# An antibody Fv against ribosomal protein uS19

The starting design is an antibody Fv whose heavy- and light-chain loops sit together on small ribosomal subunit protein uS19, from endosymbiont GvMRE of Glomus versiforme. Every structure and binding verdict here comes from computation, not experiment.

Target sequence: MTRSSWKLLNVDPELEKKCEEANRAGKVVILETRKRGSVISDKMVGHKFRIHNGKTFFTLEITNEHIGFHFGEFAPTRKVGKHGKAGTH

Starting design: VH: EVQLVESGGGLVQPGGSLRLSCAASGFTLSNKFMHWVRQAPGKGLEWVAVIAAAIDYTAYADSVKGRFTISADTSKNTAYLQMNSLRAEDTAVYYCARYYVTGDGLKAYWGQGTLVTVSS VL: DIQMTQSPSSLSASVGDRVTITCRASQDIGTVLAWYQQKPGKAPKLLIYSASSLQSGVPSRFSGSGSGTDFTLTISSLQPEDFATYYCQQSIMGRWTFGQGTKVEIK

Predicted starting complex, target first:
Amino acid sequence: MTRSSWKLLNVDPELEKKCEEANRAGKVVILETRKRGSVISDKMVGHKFRIHNGKTFFTLEITNEHIGFHFGEFAPTRKVGKHGKAGTH
Amino acid sequence: EVQLVESGGGLVQPGGSLRLSCAASGFTLSNKFMHWVRQAPGKGLEWVAVIAAAIDYTAYADSVKGRFTISADTSKNTAYLQMNSLRAEDTAVYYCARYYVTGDGLKAYWGQGTLVTVSS
Amino acid sequence: DIQMTQSPSSLSASVGDRVTITCRASQDIGTVLAWYQQKPGKAPKLLIYSASSLQSGVPSRFSGSGSGTDFTLTISSLQPEDFATYYCQQSIMGRWTFGQGTKVEIK
């Protein structure tokens, strides 16, 4: 099987294997990852991921809209969570 | 019920500007992807742009890059397409659209389209 | 960008015919491909997603196959309501690319 350029760069084969097994069983799984640079593949659609940003987990339910992005894009670091304006509660 | 309603189309001269709106209801735009797709009379579908406001992501087709800007106002649940430096080849029906995956599979929602005519 | 090339550009067929439309991607897109049907004056209607999954409410005479770069839409027995234009579409990283379309006409 020839992998696409987006797949060859960084799909985690262990996560993809777990998602493929769950798909064959007709089940939704919840998986964890710290590999922010790994790519979300089509095999992962319908499953939930807890993505660690170095401090906490962000939960993402994978849809077809996420395919090809890196997991880290949905688990921002502290700086991304800041607004440019101080002073709400 | 999910609905997408486009507005803002009309007649404009070459070099002019126009802003299209896509009002969404039945879902919250803030964590979703929203696309603009256009179709010139008698021609095929052409993807124009996408926004995912929650991750600060935008992308454009090469044919519109530098001239069109996609944006969203999540408080109004509305996406926009600002079209500048319009050309005759931008004449088309403009649709907003999105994919949506559920436990029962994929759904695709399209608006009714809004016509933009660029003509002197 | 990923280019999508459909074949043929148009075809003529009779009711009851088996119709095959192909789509080729310029690079491997896995199964991230959809097929749409469009009739004049209407928004496109999704038929097939993820290369081979039939959308709810779409008749079983429609089927999709393929992975990687080569994909096929098949209508097993063409019906009068199937005369339309068909598009393939890829959606990796939220960047949609459509094929140029295939017009299916009455012979």

Binder residues carry H: (heavy) or L: (light), target residues have no prefix, and numbering is sequential along each chain.

H:Phe33 lies against Glu65 and Phe69, H:Ile55 and H:Tyr57 also meet Phe69, and H:Arg98 forms a salt bridge with Glu65. The light chain touches Trp6, Asp42 and Ile67. Each mutant is made from, and compared with, the best so far, called the working design.

## From Trp6 to Phe69

Problem: Would the binder be predicted to bind better or worse after L:p.Asp28Gln?

Solution: Neither; it should be similar. In CDR-L1, aspartate rests against Arg3 and Ser4, with backbone hydrogen bonds to Ser4 and Trp6. Glutamine keeps only the Trp6 bond, suggesting that the other contacts matter little in this pose. The aspartate stays.

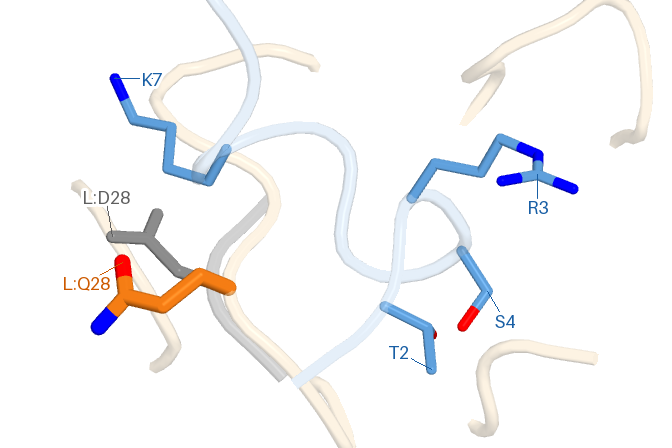
L:p.Asp28Gln near Arg3 and Ser4, with the old side chain gray, the new one orange and target residues blue. Here and below, any dashes link polar atoms that lie close in one sampled model; the text counts only contacts that most of the models share.

Problem: Which direction does predicted binding move with H:p.Phe33Tyr + L:p.Gln27Asn?

Solution: Downward. In CDR-H1, tyrosine gains His66 but loses Phe69 and the backbone hydrogen bond to Glu65, and the pose shifts. L:Asn27 gives up a faint touch on Ser5. The added hydroxyl may fit poorly, though neither replacement is isolated. Both are dropped.

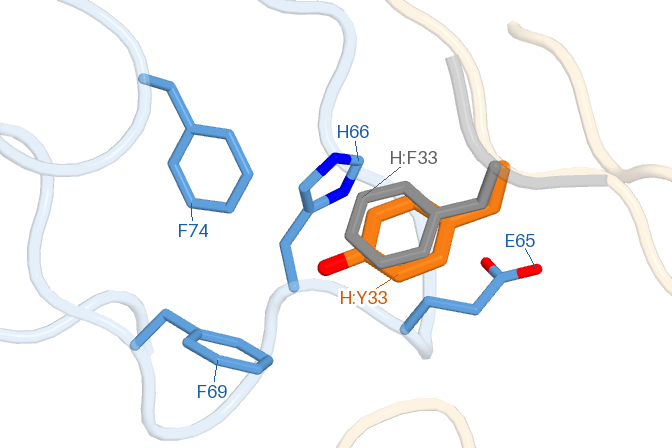
H:p.Phe33Tyr near Glu65, His66 and Phe69, with the old binder laid onto the new pose.

Problem: Does H:p.Phe33Ile leave predicted affinity intact?

Solution: No, it drops sharply, and no reliable pose emerges. Isoleucine is also hydrophobic, but its branched shape probably cannot cover Glu65 and Phe69 as a flat ring does. Phenylalanine stays.

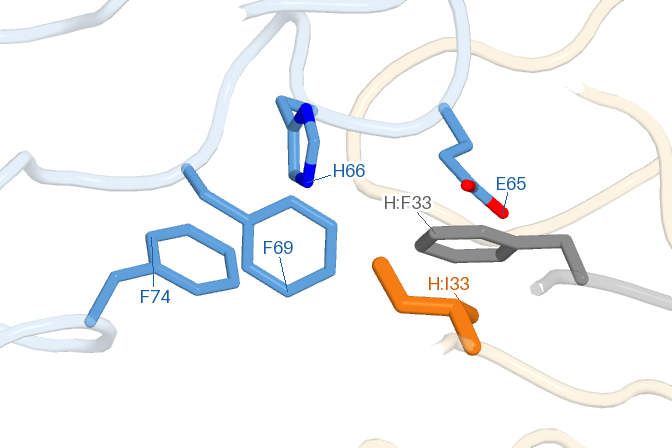
H:p.Phe33Ile among Glu65, His66, Phe69 and Phe74.

Problem: Is binding expected to be better or worse after H:p.Phe33Leu + H:p.Tyr57Phe + H:p.Val101Ile + L:p.Ile92Val?

Solution: Far worse, apparently, with no convincing placement. The original residues meet Glu65, Phe69, Val45, Asn64 and Trp6. Each replacement looks conservative, but losing the H:Phe33 ring is a plausible cause. None is kept.

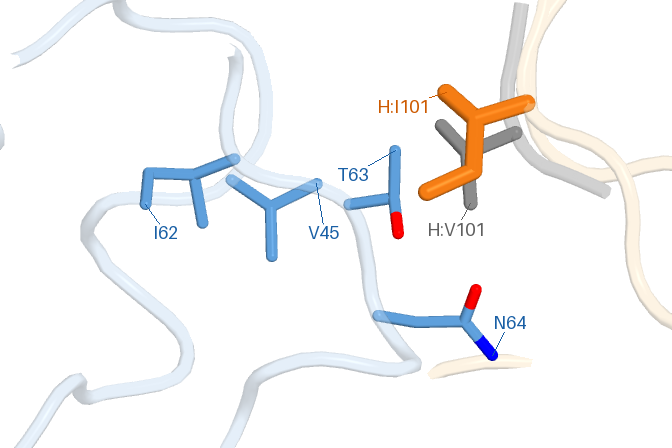
H:p.Val101Ile near Val45 and Asn64, with the mutant laid onto the earlier pose.

Problem: Which way does computed binding go with H:p.Arg98Asn + L:p.Ile92Tyr?

Solution: Steeply downward, leaving the pose uncertain. Neutral asparagine cannot reproduce the salt bridge to Glu65, while tyrosine adds bulk where isoleucine meets Trp6. Either could be responsible, and both are discarded.

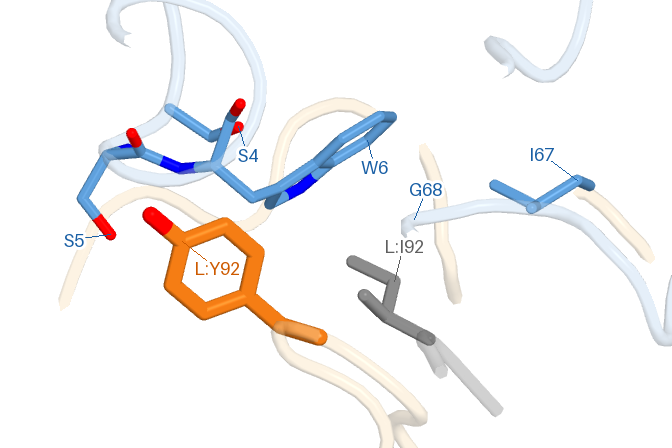
L:p.Ile92Tyr near Trp6 and Ile67, with the mutant laid onto the earlier pose.

Problem: Does predicted affinity survive H:p.Phe33Ala + L:p.Met93Gly?

Solution: No, it falls heavily, and the complex cannot be modelled with confidence. In CDR-L3, methionine lies on Gly68 and Phe69, so the replacements strip two side chains from Phe69, probably leaving it poorly covered. Neither is kept.

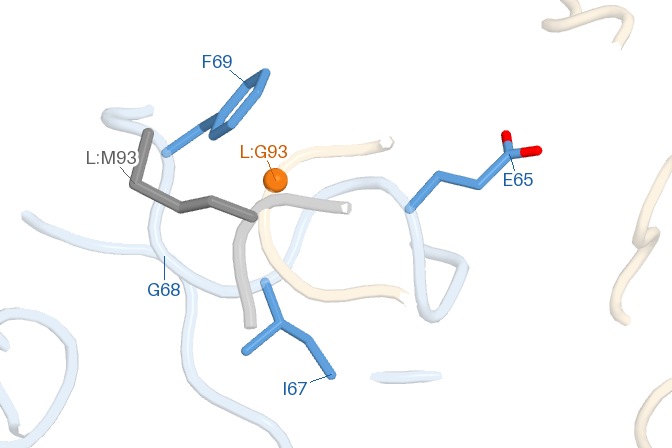
L:p.Met93Gly near Ile67, Gly68 and Phe69.

Problem: Should binding be predicted better or worse after H:p.Ile55Lys + L:p.Val32Tyr?

Solution: Worse, apparently. In CDR-H2, lysine retains Phe69 and Phe74 and adds a salt bridge to Glu73, while tyrosine keeps valine's partners, Asp42 and Ile67. However, the pose shifts, and Glu65 gains H:His35 but loses its bonds to H:Arg98 and H:Phe33. The new charge pair may not repay that rearrangement. The working design stands.

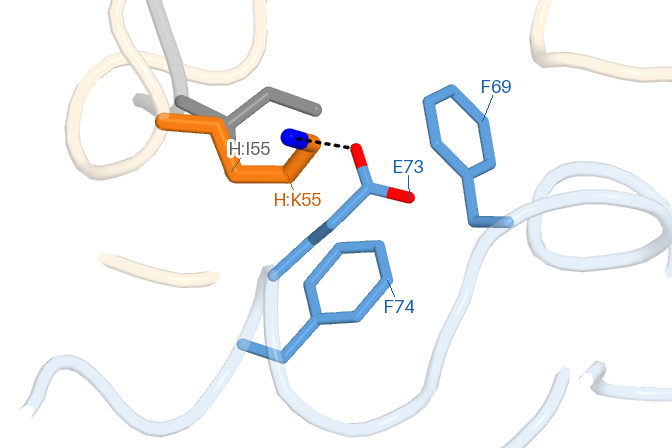
H:p.Ile55Lys beside Phe69, Glu73 and Phe74.

## Around Asp42 and Glu61

Problem: Which direction does predicted binding take with L:p.Gly30Leu + L:p.Met93Lys?

Solution: Upward. Glycine only grazes Lys7 and Asp42, whereas leucine nestles against Trp6, Leu8, Ser41 and Asp42. Lysine keeps methionine's backbone bond with Ile67 and its contact with Gly68 and Phe69, presumably using its long hydrocarbon stem. The pose shifts, and L:Gln27 gains a hydrogen bond to the Trp6 backbone. Credit cannot be divided, and both replacements enter the working design.

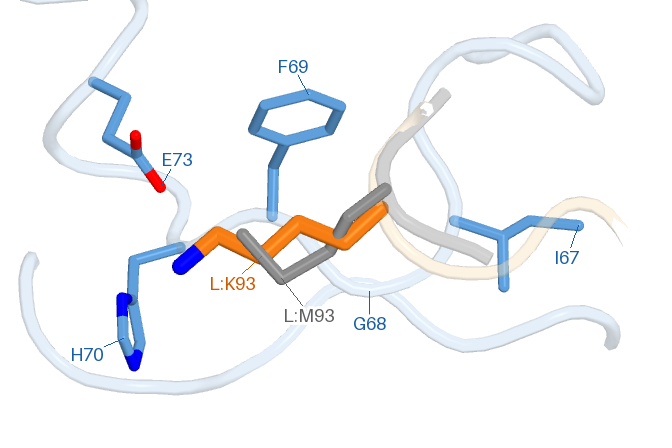
L:p.Met93Lys near Ile67, Gly68, Phe69 and Glu73.

Problem: Does H:p.Ala52Leu + H:p.Tyr100Asp + H:p.Gly103Asp + L:p.Leu30Gly leave predicted affinity intact?

Solution: It actually increases. None of the three original heavy-chain residues holds the target steadily. Now H:Leu52 reaches Phe74, H:Asp103 brushes Val28, and H:Asp100 sits near the like-charged Glu61. Restoring L:Gly30 surrenders leucine's packing.

The pose shifts again: H:Lys32 pairs with Glu61, H:His35 hydrogen-bonds to Glu65, and H:Phe33 adds His66. These gains may outweigh the lost packing and likely repulsion. All four replacements carry forward.

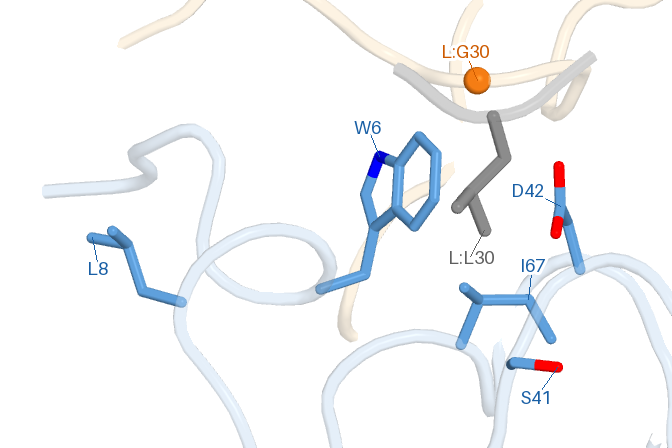
L:p.Leu30Gly near Trp6, Leu8, Ser41 and Asp42.

Problem: Would modelled binding be better or worse after H:p.Phe33Ile + H:p.Val101Tyr + L:p.Asp28Asn + L:p.Ser91Asp?

Solution: Much worse, apparently, without a trustworthy pose. In the working design, H:Val101 meets Gly46 and Glu61, L:Asp28 pairs with Lys7, and L:Ser91 hydrogen-bonds to the Asn64 backbone. The mutant adds bulk, removes that charge pair and puts an acid near Glu65. It also repeats H:p.Phe33Ile, damaging alone in the earlier design. Nothing is kept.

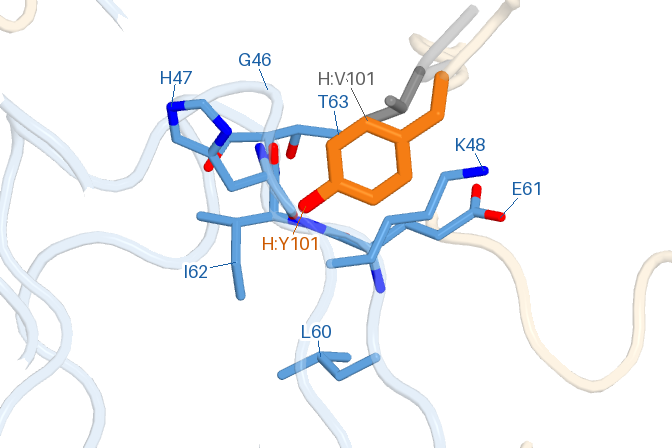
H:p.Val101Tyr near Gly46 and Glu61, with the mutant laid onto the earlier pose.

## The aromatic patch and Asn64

Problem: Where does predicted binding move with H:p.Tyr57Ala + H:p.Tyr99Gln?

Solution: Far downward, and no dependable pose remains. H:Tyr57 covers Phe69, while H:Tyr99 in CDR-H3 spans Thr63, Asn64 and Glu65. Alanine and glutamine probably cannot supply such broad surfaces, though either loss might dominate. Both tyrosines stay.

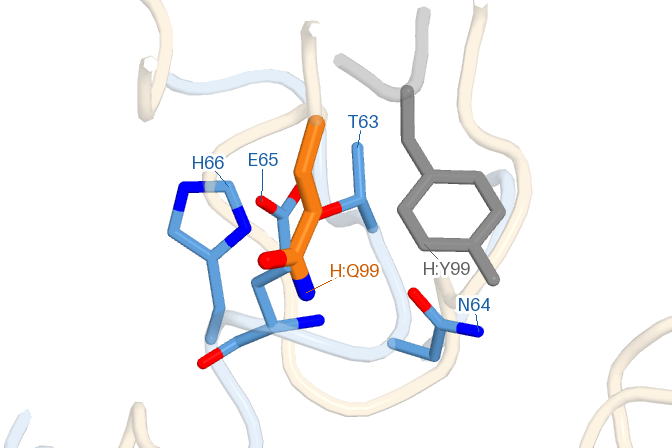
H:p.Tyr99Gln near Thr63, Asn64 and Glu65, with the mutant laid onto the earlier pose.

Problem: Does H:p.Tyr57Phe preserve predicted affinity?

Solution: Yes, it is essentially intact. Phenylalanine rests on Phe69 as tyrosine does, and L:Trp96 picks up contact with Glu65. The hydroxyl therefore seems dispensable. With no clear gain, tyrosine is retained.

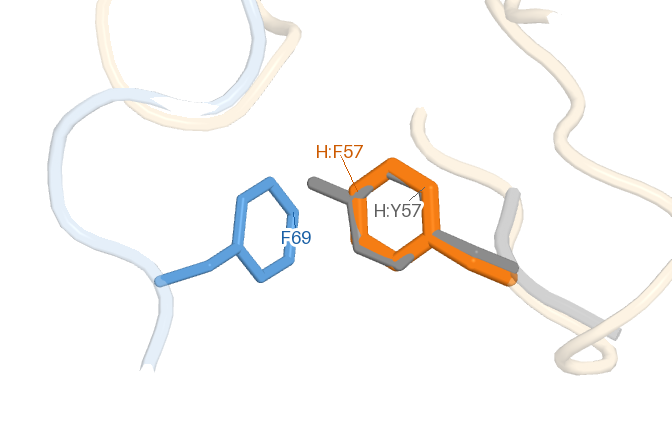
H:p.Tyr57Phe beside Phe69.

Problem: Is the binder expected to bind better or worse after H:p.Leu52Tyr?

Solution: Better. Both side chains contact Phe74, but an aromatic ring may fit it more fully. Elsewhere, H:Leu106 gains Val45 and L:Trp96 gains Glu65, while the salt bridge from H:Lys32 to Glu61 disappears. This single replacement accounts for the improvement and joins the working design.

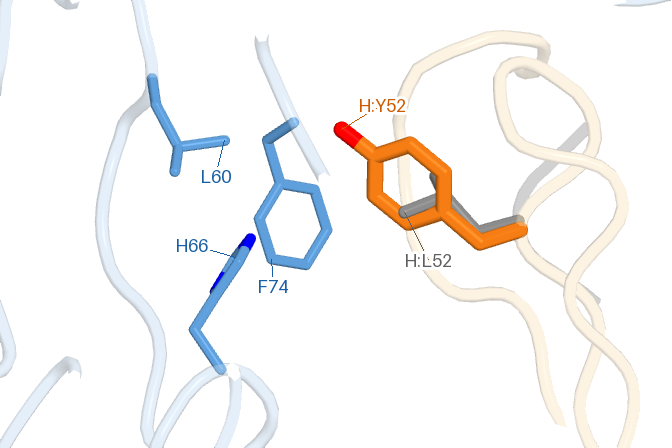
H:p.Leu52Tyr near Leu60, His66 and Phe74.

Problem: Which direction does computed binding move with H:p.Leu106Phe + L:p.Gly30Phe + L:p.Thr31Val + L:p.Ser91Gly?

Solution: Downward. H:Phe106 keeps Val45 but loses Thr63 and Asn64. Valine forfeits threonine's hydrogen bonds to Asp42, and glycine forfeits serine's to Asn64. L:Phe30 adds packing on Trp6 and Asp42, seemingly too little to compensate. The set is discarded.

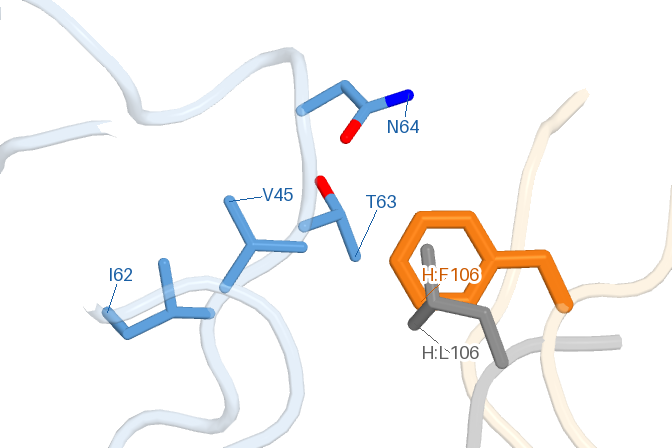
H:p.Leu106Phe near Val45, Thr63 and Asn64.

Problem: Does H:p.Phe33Leu + L:p.Ser91Asp leave expected affinity intact?

Solution: No, it drops severely, and the binder has no credible placement. H:Phe33 now touches Glu65, His66, Phe69 and Phe74, a spread that leucine may not match. Aspartate could also disturb serine's bonds to Asn64 and repel Glu65. Neither is adopted.

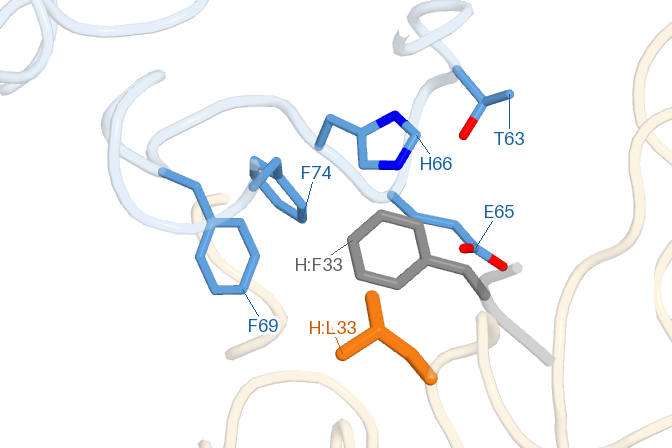
H:p.Phe33Leu among Glu65, His66, Phe69 and Phe74.

Problem: Would predicted binding be better or worse after H:p.Tyr57Arg + H:p.Leu106Phe?

Solution: Far worse, apparently. Arginine still meets Phe69, and phenylalanine keeps Val45 and Thr63, losing Asn64. A charged group may suit Phe69 less well than a ring, but these modest contact changes do not explain so large a fall. Both are dropped.

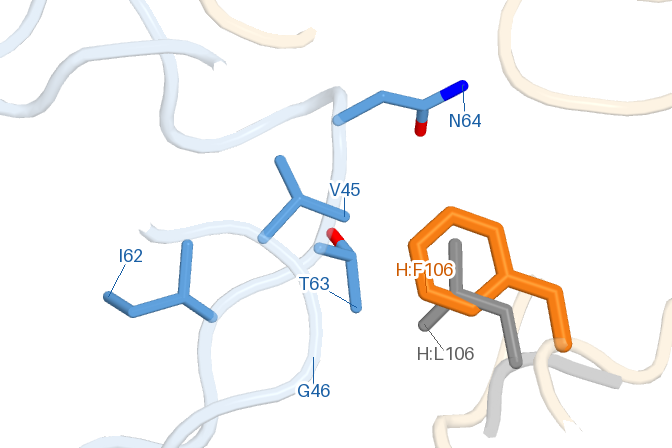
H:p.Leu106Phe near Val45, Ile62, Thr63 and Asn64.

Problem: Which way does modelled binding move with H:p.Phe33Val + L:p.Asp28Gln?

Solution: Sharply downward, with no reliable pose. Valine removes the ring from Glu65 and Phe69, and glutamine removes the charge that pairs with Lys7. The ring is the likelier cause, although glutamine's earlier tolerance came in a different pose. The working design is unchanged.

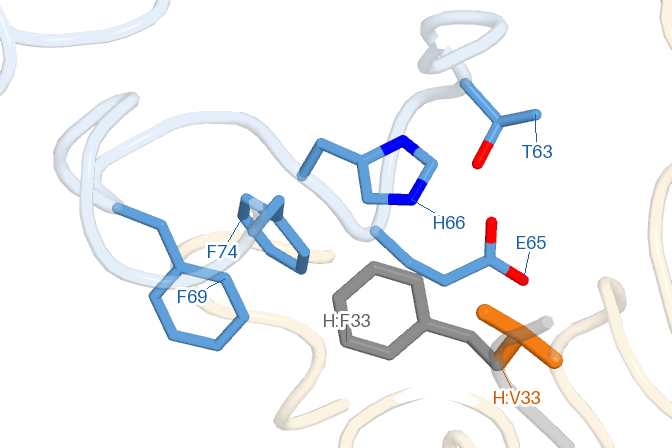
H:p.Phe33Val among Glu65, His66, Phe69 and Phe74.

## The whole interface

The best design carries H:p.Ala52Tyr + H:p.Tyr100Asp + H:p.Gly103Asp + L:p.Met93Lys. It is predicted to bind far better than the start, with a confidently modelled interface.

Final design: VH: EVQLVESGGGLVQPGGSLRLSCAASGFTLSNKFMHWVRQAPGKGLEWVAVIYAAIDYTAYADSVKGRFTISADTSKNTAYLQMNSLRAEDTAVYYCARYDVTDDGLKAYWGQGTLVTVSS VL: DIQMTQSPSSLSASVGDRVTITCRASQDIGTVLAWYQQKPGKAPKLLIYSASSLQSGVPSRFSGSGSGTDFTLTISSLQPEDFATYYCQQSIKGRWTFGQGTKVEIK

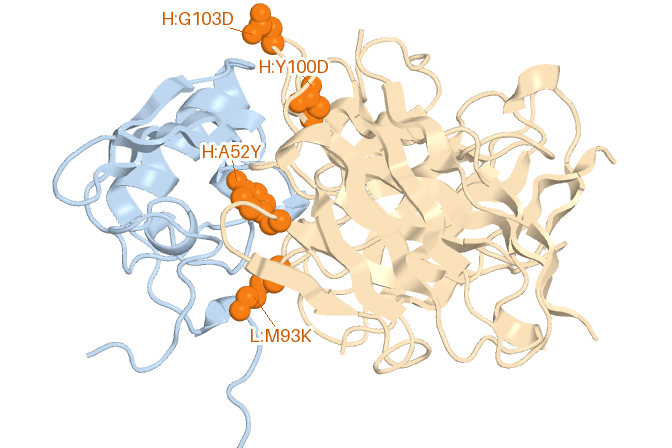
The final complex, with the target pale blue, the binder pale orange and side chains that differ from the start as orange spheres.

The predictions favor aromatic cover over Glu65, His66, Phe69 and Phe74. That means phenylalanine at H:33, tyrosine at H:52, and tyrosine or phenylalanine at H:57, with H:Ile55 alongside. H:Tyr99 and H:Leu106 extend the packing across Thr63, Asn64 and Val45.

Around this core, the models favor neutral hydrogen-bonding side chains: L:Thr31 for Asp42, L:Ser91 for Asn64 and H:His35 for Glu65. L:Asp28 pairs with Lys7, while a long side chain at L:93 lies over Gly68 and Phe69 as its backbone bonds to Glu65 and Ile67.

Above all, the predictions argue against replacing H:Phe33, since every mutant that does so fares worse. More tentatively, because these changes come only in combinations, they disfavor losing the rings at H:57 and H:99, enlarging H:Leu106, removing the hydroxyls at L:31 and L:91, or placing an acid at L:91 beside Glu65.